Student: The target is a PC4 domain-containing protein from Trichonephila clavata, possibly just one domain of it.

Target sequence: MKRATPHIFSNPRAKRVCFDEDNGKVSSFKPDAVPENHFHLGGHNYAVISDFANVARIHLRRYKLDATGSLLPTKDGITVTPSVWLALVRQFSAIDQAFDDGKVFVIKDCLMLSRTVIEYVTYIICQRYFQQKDSSRKFLTPVSMLKETEWKVLYKRYPKADQVENCFNHVQACFSETSEERSG

Starting binder, a 68-residue minibinder: MVEKYIRIFKKLYRKFKIPSKEFKQLEKRLKTGTPDESHILAKDRVIDFADKGYIDSKQFEKIWKSVN

Predicted complex (target, then binder):
């Protein structure tokens, strides 16, 4: 799978496998350079700030590498607005307490967080939904699935309100410099 | 697939009189992205229209099914 094994026994990624060229550092499962607005959570999961037409979004999403070692998003993940993101970040402790109490946690009537075990691995599931007229919830797929270790990285670090705003301003500056990159 | 997204959003942008400059930006991003990038963007835009009240839950489900 993506978590390739050590170099020799997995296909190197650039080679693809990471830890011996490391000598204690760089992994070939990591891109050669992580863009400023990409925050590695562990494995293939990233928190990513993007901008489209002056609208910021935060993605919790699995990424893959292309043949040149550049990060590409996959369909596996969710996208949330800054307000949903800030509500999530401000409530990490309450969310963890809910999980310890065996409960789910709902943010802004549109995002459900749960902790579950699948095949002996504990995951935090982040799932977008809409409330329907009959009061039922319509859950959207795909979801974001984070291992507990990846959730704890998110808990500790990324992205904060000022980082969201700074990324937005940075993207605006790039557009002013006539870059083609925004197309895709 | 990308042409389907473009047709759907062209109609929506016209209906709600959203500036054509914004539609052109969306169109460019949909055409130049990988299939996964374009799908992610299309789904986000449908959600954004629903969040802004441009489409109700019945319209959302129809468009969502079409985008997926």
């Amino acid at each position: 799978m993506k978590r390739a094994t050590p170099h020799i026994f997995s296909n190197p990624r650039a080679k693809r496998v990471c830890f011996d060229e490391d000598n204690g550092k760089v992994s070939s499962f990591k891109p050669d350079a992580v863009p400023e607005n990409h925050f590695h959570l562990g494995g293939h999961n990233y928190a990513v700030i993007s901008d489209f037409a002056n609208v910021a979004r935060i993605h919790l999403r699995r990424y893959k590498l292309d043949a040149t070692g550049s990060l590409l998003p996959t369909k596996d993940g969710i996208t949330v607005t800054p307000s949903v993101w800030l509500a999530l970040v401000r409530q990490f402790s309450a969310i963890d307490q809910a999980f310890d109490d065996g409960k789910v946690f709902v943010i802004k009537d549109c995002l459900m967080l749960s902790r579950t075990v699948i095949e002996y691995v504990t995951y935090i599931i982040c799932q977008r939904y809409f409330q329907q007229k009959d009061s039922s919830r319509k859950f959207l797929t795909p979801v974001s699935m984070l291992k507990e270790t990846e959730w704890k990285v998110l808990y500790k670090r990324y992205p904060k309100a000022d980082q969201v705003e700074n990324c937005f301003n940075h993207v605006q500056a790039c557009f002013s410099e006539t870059s083609e990159e925004r197309s895709g | 697939m990308v042409e389907k997204y473009i047709r759907i959003f062209k109609k929506l942008y016209r209906k709600f009189k959203i500036p054509s400059k914004e539609f052109k930006q969306l169109e460019k991003r949909l055409k130049t992205g990988t299939p996964d990038e374009s799908h992610i963007l299309a789904k986000d835009r449908v959600i954004d229209f629903a969040d802004k009240g441009y489409i109700d839950s019945k319209q959302f489900e129809k468009i969502w099914k079409s985008v997926n």

Where does it sit?

Tutor: Its second, third and fourth helices lie across the target's strands and loops. The site mixes nonpolar residues, including F52, P73, F130 and L140, with basic ones such as R57, K75 and R128. All structures and binding effects here are computed estimates, untested by experiment.

Student: Each mutant changes the incumbent, the best binder so far. Binder E37, in helix 3, rests against target P73. Is E37P favourable?

Tutor: No, it is predicted to be strongly unfavourable. No reliable bound arrangement emerges. Proline lacks a backbone amide hydrogen and probably disturbs this helix.

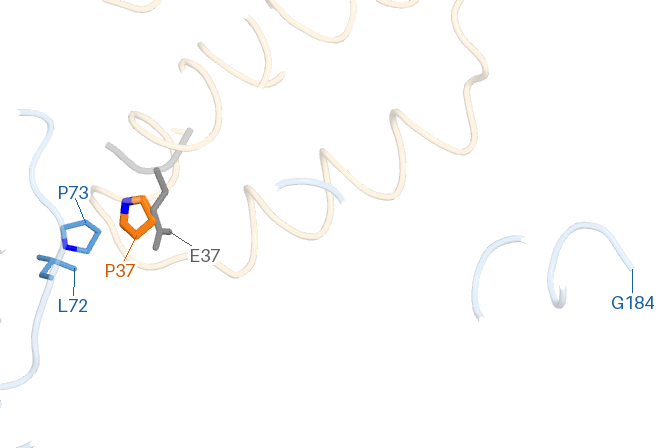
E37P near target L72 and P73, with the old side chain gray, the new one orange and target residues blue. Dashes in these pictures mark polar contacts in a single prediction; the text counts only contacts that most of the models share.

Student: Binder L26, in helix 2, leans on target F52. Tell me whether L26K affects binding.

Tutor: It seems to: predicted binding weakens. Lysine trades that contact for a hydrogen bond to the backbone of target A53. Despite added contacts elsewhere, a charged group may suit this aromatic spot poorly.

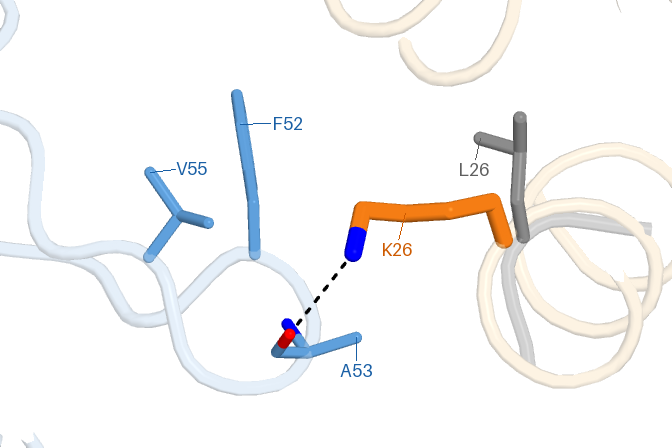
L26K beside target F52, A53 and V55.

Student: With L26Y at that same spot, would the binder lose grip?

Tutor: Yes, its modelled grip loosens. Tyrosine still meets target F52, but binder A50 leaves target F130. Perhaps the smaller, wholly nonpolar leucine fits better than either replacement.

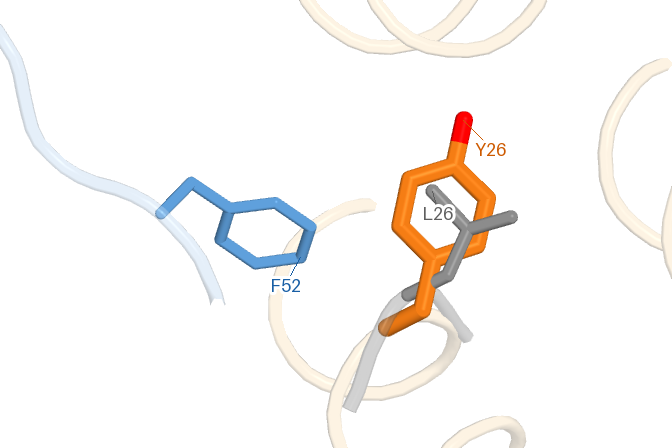
L26Y beside target F52.

Student: Back to binder E37, against target P73. Does binding survive E37Q intact?

Tutor: Yes, intact by prediction, and the incumbent stays. Glutamine keeps the contact, while the binder shifts and its R29 hydrogen-bonds to the backbone of target D51. The charge looks dispensable here.

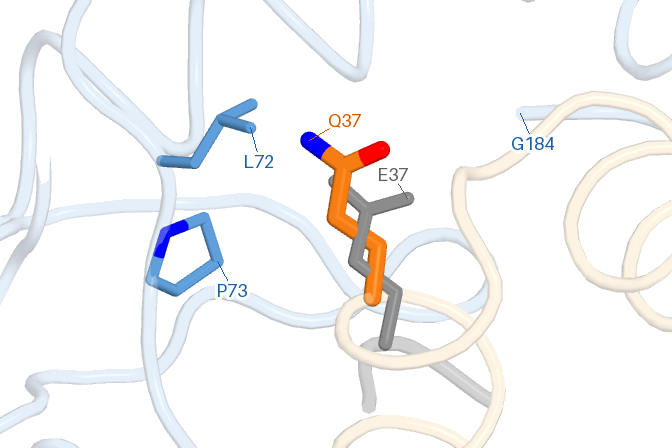
E37Q near target L72 and P73.

Student: Binder F60, in helix 4, lies against target F130 and L140. Is F60M favourable?

Tutor: It is predicted to be neutral. Methionine reaches both partners, and binder S57 gains a hydrogen bond to target Q132. A sizeable nonpolar side chain apparently suffices without a ring.

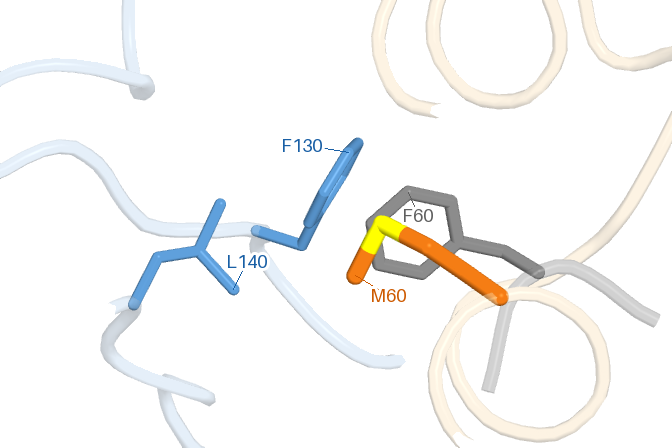
F60M with target F130 and L140.

Student: Binder M1, at the chain's start, has no lasting target contact. Does M1N affect binding?

Tutor: It seems to: predicted binding improves, making this the new incumbent. Asparagine makes no lasting contact either. Target F52 gains binder D44 as a neighbour and loses binder L26, which doesn't clearly explain the gain.

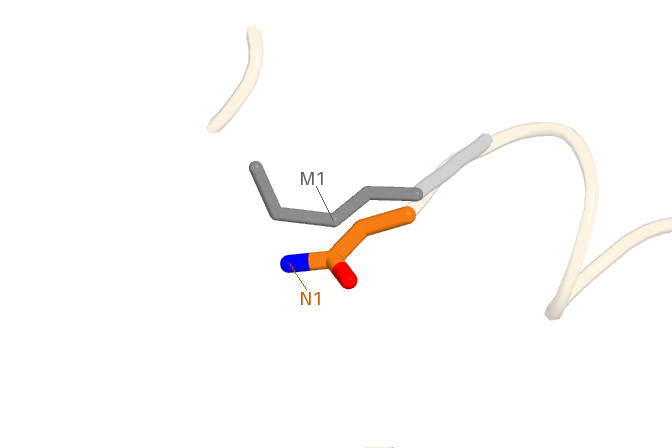
M1N, with the old binder laid onto the new pose and no target residue close enough to draw.

Student: Binder L41, in helix 3, now touches target F52. Would L41N loosen the grip?

Tutor: Yes, the modelled grip loosens greatly. Asparagine still touches that ring, and binder R45 joins it, but a polar amide probably replaces leucine's greasy surface poorly.

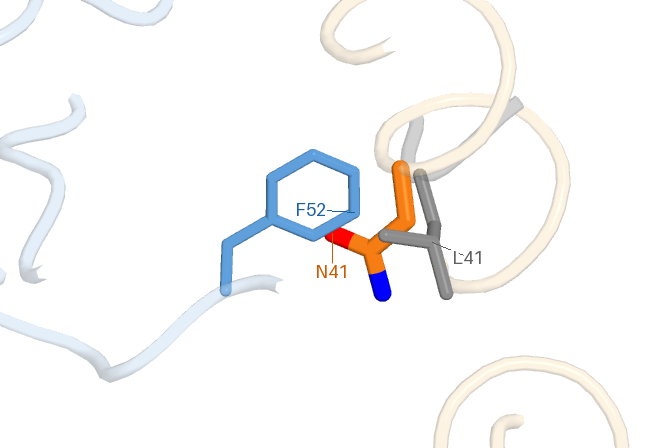
L41N beside target F52.

Student: Binder I18, in a loop, has no persistent target contact. Does binding survive I18M?

Tutor: Yes, and it is predicted to improve, so M1N+I18M becomes the incumbent. Methionine forms no persistent contact itself. Binder E22 now meets target F52 and A53, and binder L26 returns to that ring as binder D44 leaves. The loop may be seating helix 2 better.

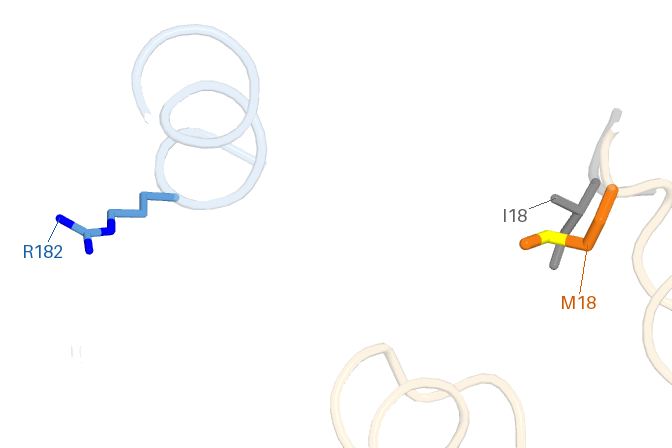
I18M with target R182.

Student: Binder H39, in helix 3, rests on target K75. Is H39G favourable?

Tutor: No, the prediction is far worse. Glycine loses that contact, and binder E22 and L26 come away from target F52. Removing the side chain and making the helix more flexible may both contribute.

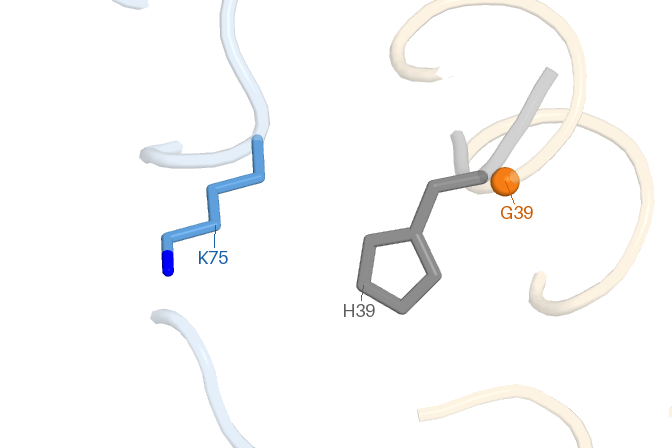
H39G beside target K75.

Student: Binder E22, in helix 2, touches target F52 and A53. Tell me whether E22I affects binding.

Tutor: It doesn't appear to in the model. Isoleucine keeps both partners, suggesting that contact here depends little on charge.

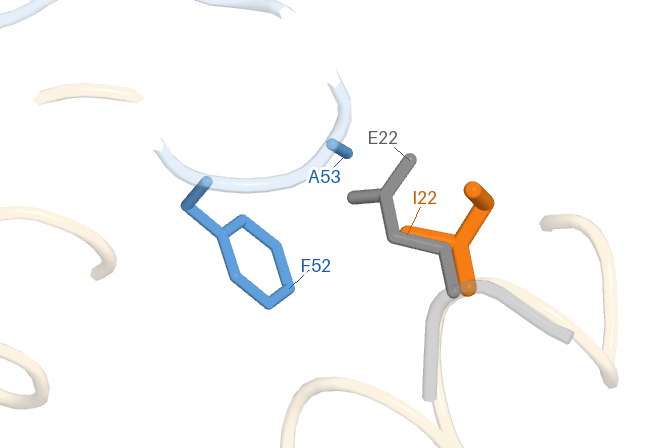
E22I with target F52 and A53.

Student: Binder K52, in helix 3, has no stable target contact. Would K52N cost any grip?

Tutor: No, the expected grip stays about the same. Asparagine also makes no stable contact. Binder D44 swaps its salt bridge with target R57 for a hydrogen bond to target T79, which may compensate.

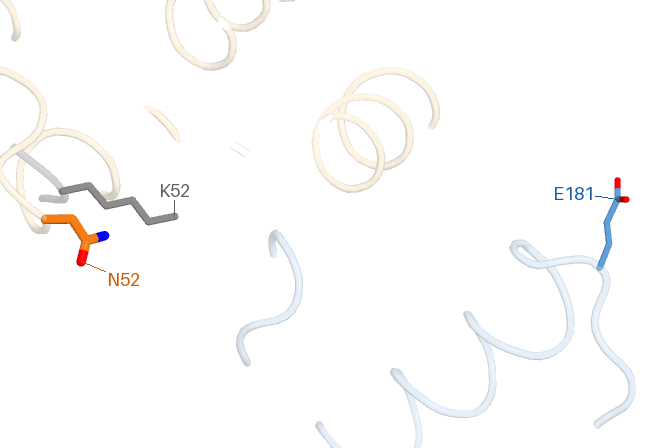
K52N with target E181.

Student: Return to binder F60, against target F130 and L140. Does binding survive F60N intact?

Tutor: No, predicted binding weakens. Asparagine keeps target F130 but loses L140. Unlike methionine, it is probably too short and polar to cover this patch.

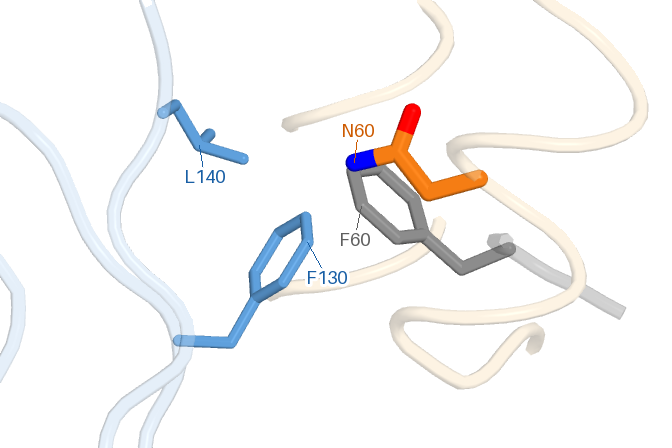
F60N with target F130 and L140.

Student: Binder K24, in helix 2, makes no regular target contact. Is K24E favourable?

Tutor: It is neutral in the prediction. Glutamate stays clear too, which likely explains the tolerance of reversed charge. Binder E61 loses touch with target K138 at no evident cost.

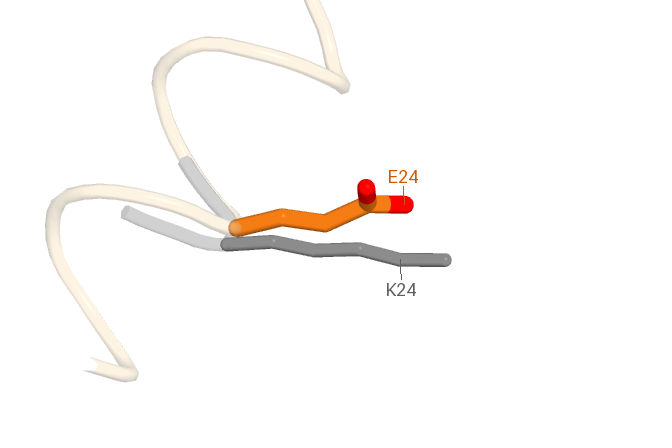
K24E, with no target residue close enough to draw.

Student: In the incumbent, binder E61 in helix 4 lies against target K138. Does E61S affect binding?

Tutor: Computed binding hardly changes. The shorter serine only grazes that lysine, so this contact probably contributes little.

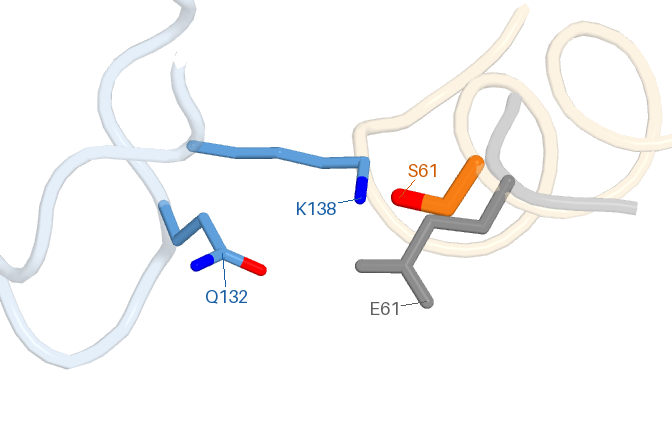
E61S near target Q132 and K138.

Student: Binder A50, in helix 3, sits against target F130. Would A50I loosen the grip?

Tutor: No, the modelled grip is much the same. Isoleucine keeps the contact, and binder S57 also reaches that ring. There seems to be room for bulk, but no reward.

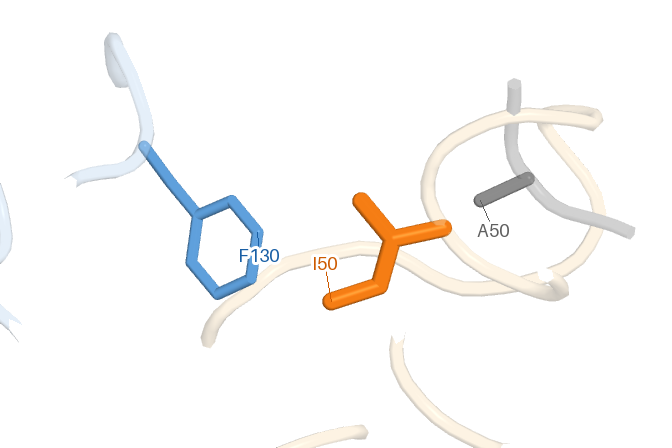
A50I beside target F130.

Student: And does binding survive A50G, at the same position against target F130?

Tutor: No, it is predicted to weaken sharply, and the model finds no dependable placement for the binder. Alanine and isoleucine both offer nonpolar surface, whereas glycine offers no side chain and may destabilize the helix.

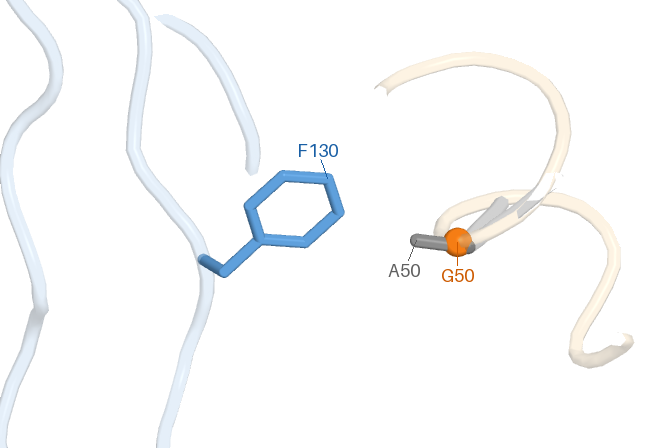
A50G beside target F130, with the mutant laid onto the earlier design's pose.

Student: Binder D44, in helix 3, lies against target R57 and forms a salt bridge with it. Is D44S favourable?

Tutor: No, predicted binding is much weaker. Serine only brushes target R57 and T79, and binder I47 and A50 leave target F130. Since K52N tolerates losing the bridge, the damage may come from losing both a firm polar contact and the nonpolar packing.

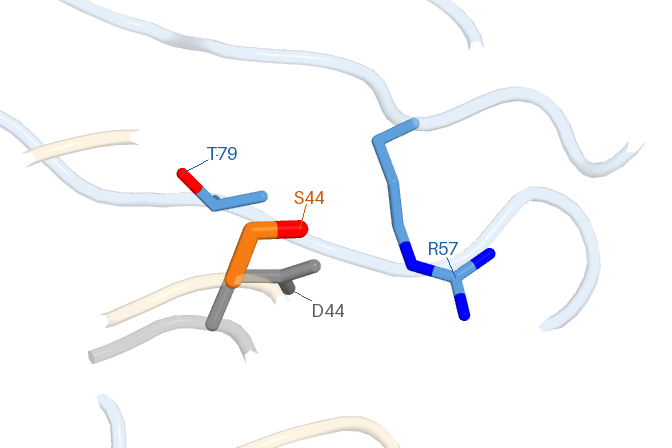
D44S near target R57 and T79.

Student: Which design comes out best?

Tutor: M1N+I18M, which has a confidently modelled interface and is predicted to bind better than the start. Both substitutions seem to act indirectly.

Final sequence: NVEKYIRIFKKLYRKFKMPSKEFKQLEKRLKTGTPDESHILAKDRVIDFADKGYIDSKQFEKIWKSVN

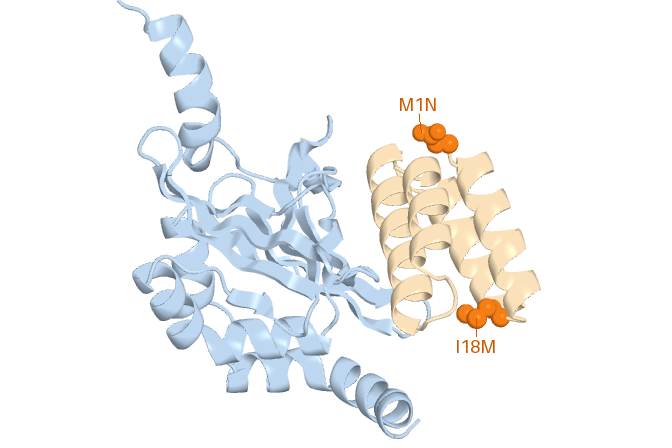
The whole final complex, target pale blue and binder pale orange, with side chains that differ from the start as orange spheres.

Student: So what does this target want from a binder?

Tutor: The predictions favour nonpolar cover for its aromatic residues. Against target F52, keep leucine at binder positions 26 and 41. Against target F130 and L140, use phenylalanine or methionine at binder 60, with alanine or isoleucine at 50. Binder I47 and W64 also cover that patch, though neither is varied here.

They also favour binder H39 against target K75, and binder D44 facing target R57. Binder D48 and D51 add modelled salt bridges to target R57 and R128, respectively, whose importance is untested. Binder positions 22, 24, 52 and 61 look more forgiving, and 37 accepts glutamine.

In the binder, avoid proline at 37, glycine at 39 or 50, serine at 44, asparagine at 41 or 60, and lysine or tyrosine at 26.